# A minibinder against the head-to-tail stopper of Stormageddonvirus

The surface that this binder covered on the head-to-tail stopper of Stormageddonvirus was built almost entirely of β-strands. It offered an exposed strand edge, several aromatic side chains and a scattering of acidic and basic groups. Every structure and effect described here was computed, and none was confirmed by experiment.

Target sequence: MYIRSCKGHRPPSLTEEIPMNDMMHRPEVSFPLRAIGKGEYEGTKVINGTKVVMNADKSMWAENTWSLHVWTVKADEDGYERYTLIHKSTEWSLKDCRMQAKMIATYEI

Starting binder, 70 residues: MKTREIRLRFQIYIKDNKNPSKARGTVLSLSVFTVRTIFGFDDVIEIDFKQQDPSSDDYPDFAVIVRAAA

Modelled complex:
């Protein structure tokens, strides 16, 4: 299947071609994580029409250990919200959770 | 991979509950913990939850369905 240089580009005639890697210039998507408790951080944002929730949680046992969970959220017809886990990782710090959240919001959703 | 459904119920005390996302975050964490620790399912796939009585500000009550793989 052809991607259609359908990325809508006309190749420049002079010095460049429009390569597949133009997706590397994706606009940055911020995903702020705010404290909801001691060592508990959460953000909620709609990205590309999808509601996304991310949670960063500090380990109570191990130093320099945080968990990041990324959920997509859909309401169903019975009044339930469905949280689907699309990413789970262990990070060294809250700063790293924040970086990872931004990367996921930018490139993986 | 085989999946299982686990149905849970949580009632969580939140003092001065002005932030409903705190209750939701707590329920998500407890659901993952319970499923892994008590039921032995390591891979959570989905969590469906619904607050049963939204007028109960101090004791939100959640029905939860967790789908996980062993």

In the starting model, the binder's second strand paired with the target through backbone hydrogen bonds, joining binder I45, I47 and F49 to target L85, Y83 and E81, respectively. The binder's first helix lay alongside, with L28 resting on target W71 and Y83. Each mutant was made from, and compared with, the parent sequence, meaning the best design up to that point.

## S21N/V32T

The S21N/V32T mutant was predicted to hurt binding severely. Both replacements lay in the binder's helix, where S21 had only grazed target I36 and E42, while V32 had rested on target W71. Threonine resembles valine in shape but may have put an unwelcome hydroxyl beside the indole ring. No reliable complex emerged, and the two effects could not be separated.

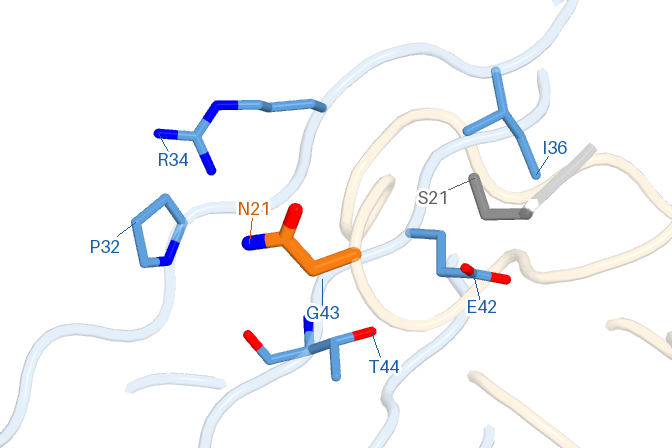
S21N overlaid on the parent's pose near target I36 and E42, with the old side chain gray, the new one orange and target residues blue. Here and below, any dashes link polar atoms that lie close in one sampled model; only those that persist from model to model count as bonds in the text.

## I45V/F49Q

The computed effect of I45V/F49Q was strongly unfavorable. Both binder positions belonged to the pairing strand, and F49 had also laid its ring against target Y83. Valine and glutamine can still make backbone hydrogen bonds, so the lost aromatic contact was a plausible cause, although the mutant gave no dependable pose in which to check.

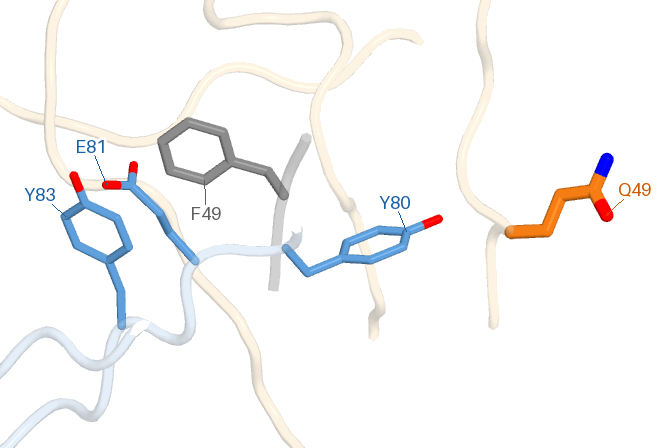
F49Q overlaid on the parent's pose, with target Y80, E81 and Y83.

## I47L

With I47L, the binder was predicted to grip the target far less well. Binder I47 had touched target W71 while its backbone bonded to target Y83, and the leucine mutant could not be placed with confidence. Leucine is equally hydrophobic but branches one carbon farther out and favors strands less, which suggested that this site was sensitive to shape.

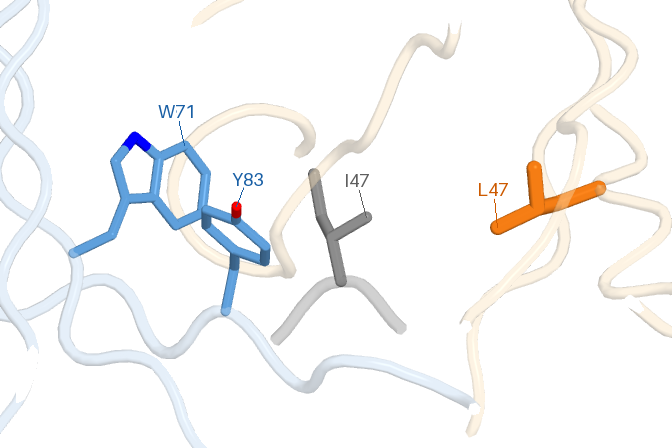
I47L overlaid on the parent's pose, with target W71 and Y83.

## S21R/F49R

When S21R/F49R was introduced, modelled binding weakened greatly, and no trustworthy arrangement was found. One arginine replaced a helix serine at the margin of the interface, and the other replaced the strand phenylalanine lying on target Y83. A flexible, charged chain may have been a poor substitute for that ring, but either replacement could have contributed.

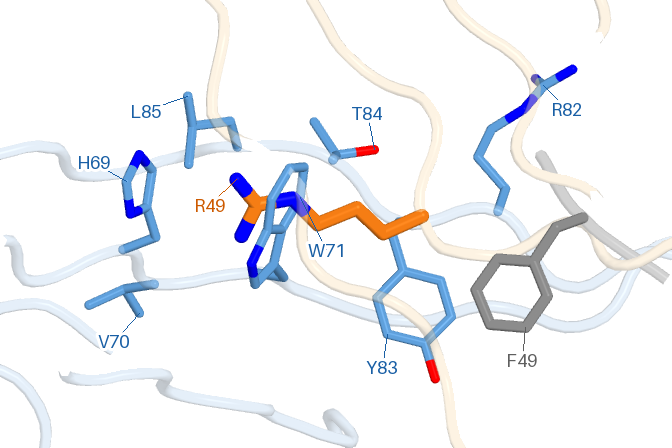
F49R overlaid on the parent's pose, with target residues including W71, R82 and Y83.

## K50I

K50I seemed to hurt predicted binding, though less drastically. In the loop after the pairing strand, binder K50 had lain along target G79 and Y80 and hydrogen-bonded to the backbone of target D78. Isoleucine has neither the reach nor the amino group to do this, a possible reason for the loss, although its own placement remained uncertain.

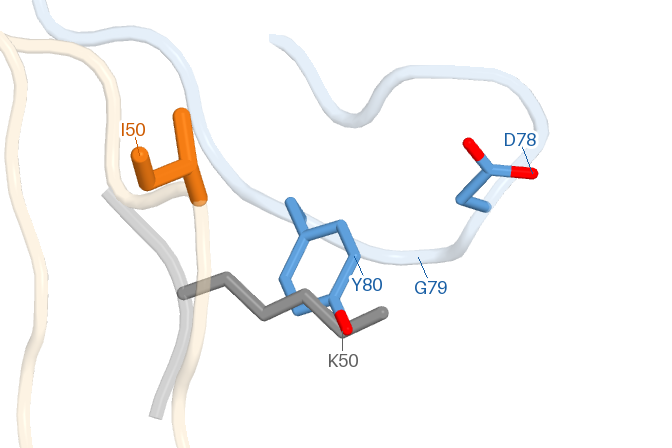
K50I, with target D78, G79 and Y80.

## I45V/F49G

I45V/F49G was computed to be highly unfavorable for binding and yielded no convincing complex. Glycine removed the ring that had met target Y83 and probably loosened the strand where it bonded to target E81. Three different replacements of binder F49 had now accompanied large losses, but each came with a second change.

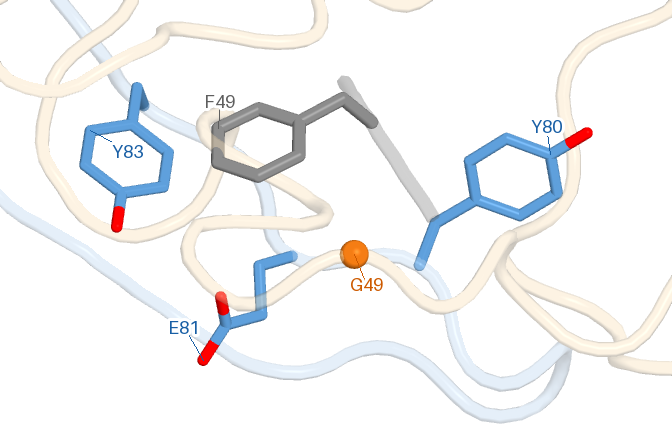
F49G overlaid on the parent's pose, with target Y80, E81 and Y83.

## E46W

Carrying E46W, the binder held the target much more weakly in the prediction. Binder E46 had reached from the pairing strand to target R82 and T84, forming a salt bridge with the arginine. Tryptophan both removed the charge and added considerable bulk. Without a credible pose, either explanation remained possible.

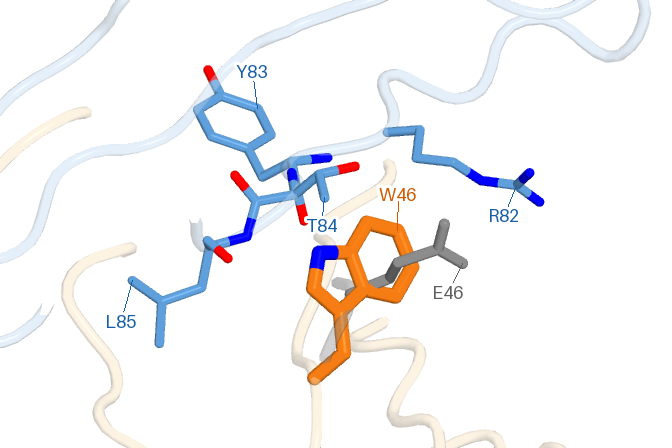
E46W overlaid on the parent's pose, with target R82, Y83, T84 and L85.

## S21K

Once S21K was introduced, predicted binding improved, and this mutant became the parent sequence. Like the serine, the lysine only brushed target I36 and E42, though it also approached T44. Elsewhere, binder F33 gained contact with target W61, and binder R24 came near the like-charged target K51. Attraction to the acidic E42 may have helped, but such light contacts did not clearly explain the gain.

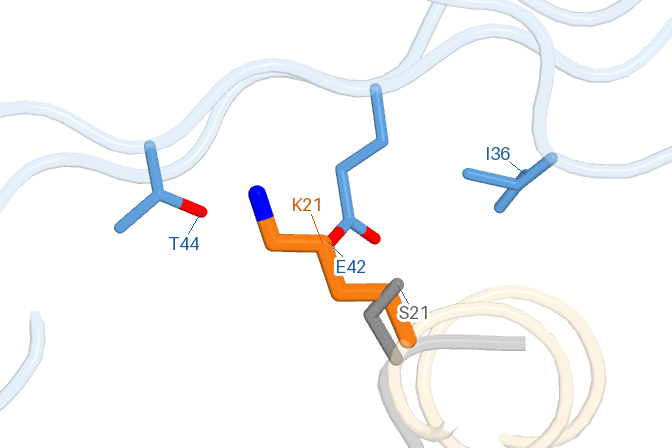
S21K, with target I36, E42 and T44.

## R24T/I45V

R24T/I45V appeared to impair modelled binding. From the helix, binder R24 had formed a salt bridge with target E42 and a hydrogen bond with T44, besides touching Y83. Threonine kept only the Y83 contact, while binder V45 preserved the backbone bond to target L85. The lost polar contacts were the likelier cause, evidently not offset by relief from target K51 or by a new backbone hydrogen bond from binder G25 to target E42.

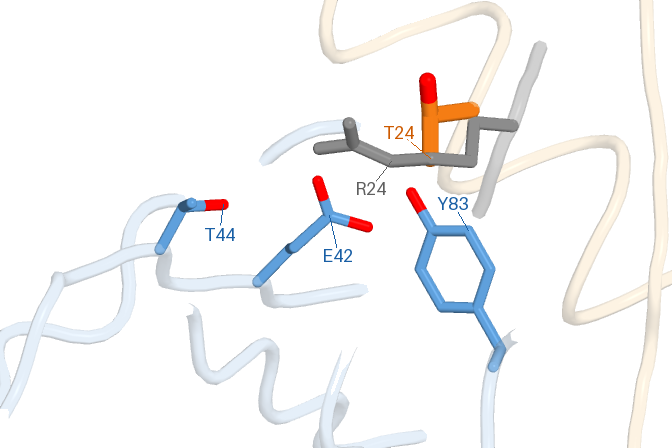
R24T, with target E42, T44 and Y83.

## I45V/Q51P

The predicted effect of I45V/Q51P was unfavorable. Binder V45 again bonded to target L85, and neither glutamine nor proline at loop position 51 made a lasting contact. Nearby, however, binder K50 lost its hold on target D78 and G79, and binder D48 left target Y80. The end of the strand seemed to have shifted, though neither replacement could be singled out.

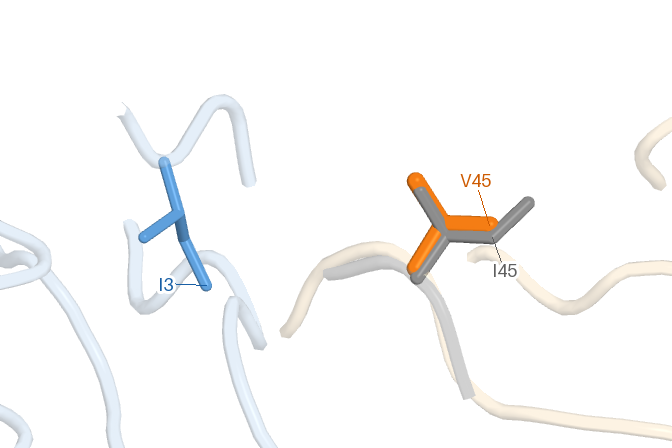
I45V, with target I3.

## V32M/Q51P

With V32M/Q51P, the binder was expected to grip the target far better, and the mutant became the parent sequence. Valine had reached only target W71, whereas the longer, pliable methionine lay against both W71 and H69. The proline now touched target E81. Along the helix, binder K22 traded contact with target I36 for a salt bridge with E40, and binder R24 met target V53.

Methionine suits aromatic surfaces, and Q51P had already appeared in a poorer mutant, so V32M was the more plausible source of the gain. It was not tested alone.

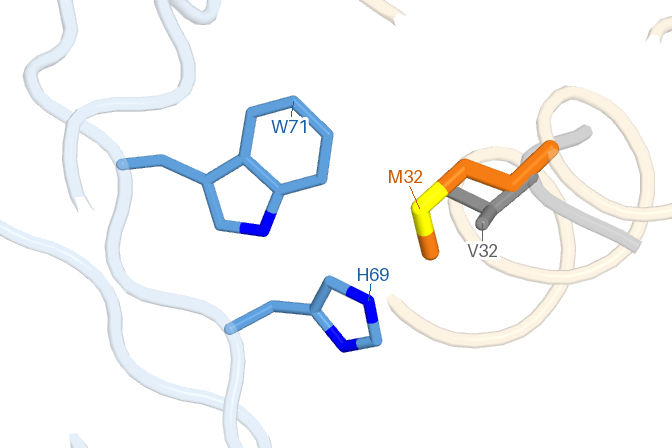
V32M, with target H69 and W71.

## K22H/E46Y

Introducing K22H/E46Y sharply weakened predicted binding and left the complex ill defined. The replacements removed the charges behind two salt bridges, from binder K22 to target E40 and from binder E46 to target R82. Histidine is shorter than lysine and mostly neutral, while tyrosine again put a large ring at position 46. Either could have been responsible.

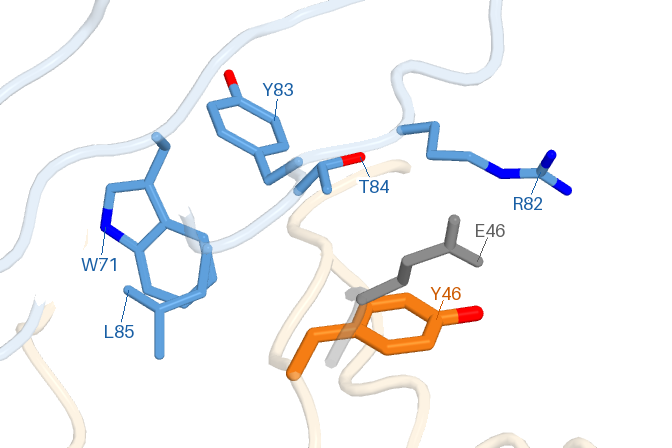
E46Y overlaid on the parent's pose, with target residues including R82, Y83 and T84.

## E46R/D48N

E46R/D48N seemed very damaging to computed binding. Binder E46 and D48, side by side on one face of the strand, had both formed salt bridges with target R82. The mutant lost both acids and set a positive charge beside that arginine. Repulsion was a reasonable inference, though no reliable pose was available to show it.

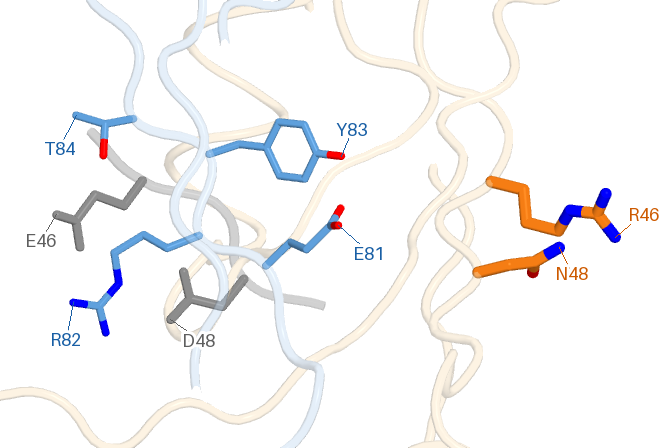
E46R/D48N overlaid on the parent's pose, with target E81, R82, Y83 and T84.

## S29K/E46S

S29K/E46S was predicted to be favorable for binding and became the parent sequence. In the helix, binder S29 had made no steady contact, but lysine reached salt bridges with target E40 and D57. Serine at position 46 still touched target R82, while giving up the salt bridge and the contact with T84.

The new ion pairs may have outweighed that loss, particularly as binder D48 still paired with R82. An acid at position 46 was therefore dispensable in this setting, which pointed to bulk as a problem in the earlier replacements there.

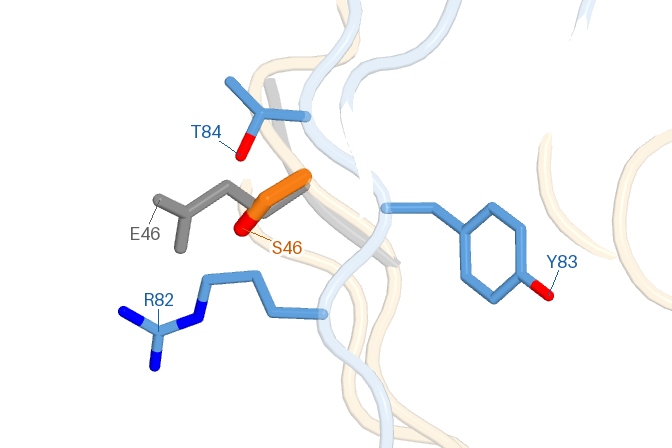
E46S, with target R82, Y83 and T84.

## M32S

With M32S, the binder's modelled grip was far poorer. The small, polar serine made no lasting contact where methionine had covered target H69 and W71. Binder R24 also lost its contacts with target T44 and V53, suggesting that the helix had moved. This single replacement showed how much the predicted interface depended on the side chain at position 32.

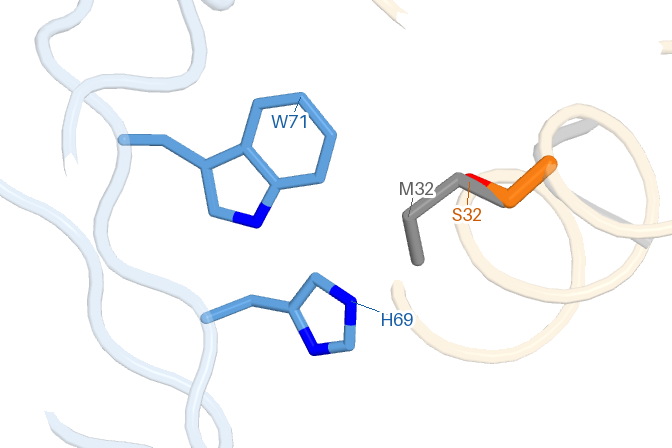
M32S, with target H69 and W71.

## K21E/F49Y

When K21E/F49Y was introduced, predicted binding stayed about the same, and the parent sequence was retained. Binder K21 had by then formed a salt bridge with target E42; glutamate still touched E42 but paired with target R34 instead. Tyrosine kept both the backbone bond to target E81 and the contact with Y83. Binder K50 regained its hydrogen bond to target D78, while binder R24 lost its own to T44. Both replacements appeared tolerable, although opposing effects might have cancelled.

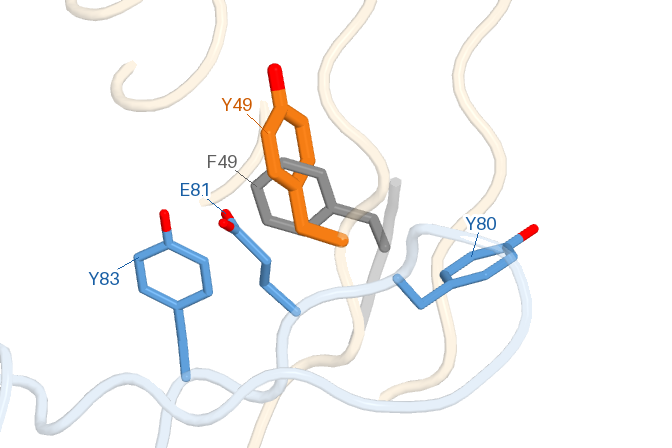
F49Y, with target Y80, E81 and Y83.

## I6P/I45V

I6P/I45V looked severely harmful to predicted binding, and no well-defined complex was obtained. Binder I6, in the first strand, had made no steady contact with the target. Proline lacks the amide hydrogen used in strand pairing and may have disturbed the binder's own fold. V45 had kept its bond to target L85 in two earlier mutants, but its share in the loss remained unknown.

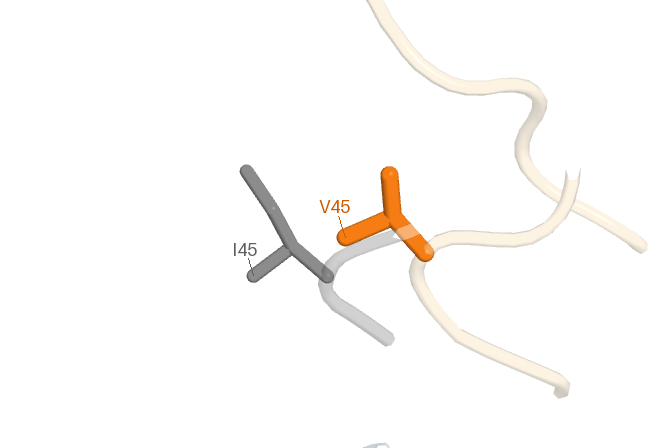
I45V, with no target residue close enough to be drawn.

## The resulting design

The best design was the parent sequence established by S29K/E46S. It carried S21K/S29K/V32M/E46S/Q51P, had a confidently modelled interface and was predicted to bind far better than the starting binder.

Final sequence: MKTREIRLRFQIYIKDNKNPKKARGTVLKLSMFTVRTIFGFDDVISIDFKPQDPSSDDYPDFAVIVRAAA

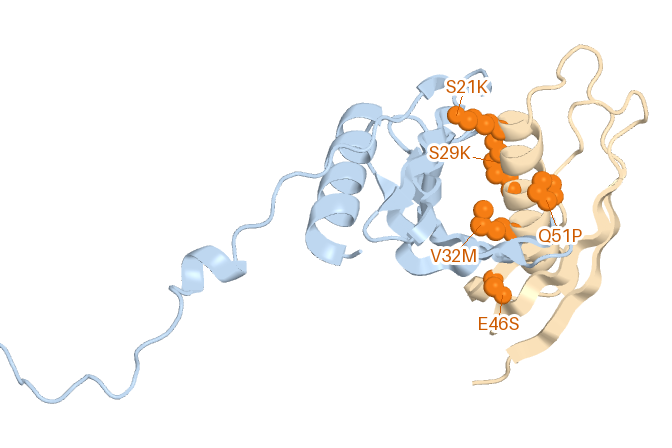
The whole final complex, with the target pale blue, the binder pale orange and side chains that differ from the start as orange spheres.

## What the predictions favored on this surface

The predictions favored a binder strand paired with target E81, Y83 and L85, together with hydrophobic cover for target H69, W71 and Y83. That cover came from binder L28 and V44, a long nonpolar methionine at 32, isoleucine specifically at 47, and an aromatic ring at 49, either phenylalanine or apparently tyrosine.

Around this core, they favored long basic side chains on the helix, with binder K22, R24 and K29 facing target E40, E42 and D57. Lysine improved on serine at position 21, though a mutant with glutamate there fared comparably. Opposite target R82, the preferred design kept an acid at binder position 48 and a small residue at 46. In the following loop, lysine suited position 50, and proline was accommodated at 51.

Single replacements argued against serine at binder position 32, leucine at 47, tryptophan at 46 and isoleucine at 50. Paired replacements warned, less conclusively, against losing the ring at 49, shortening R24, stripping both acids from beside target R82, or putting proline in the first strand. I45V was never tested alone, but every mutant containing it was predicted to bind less well than its parent.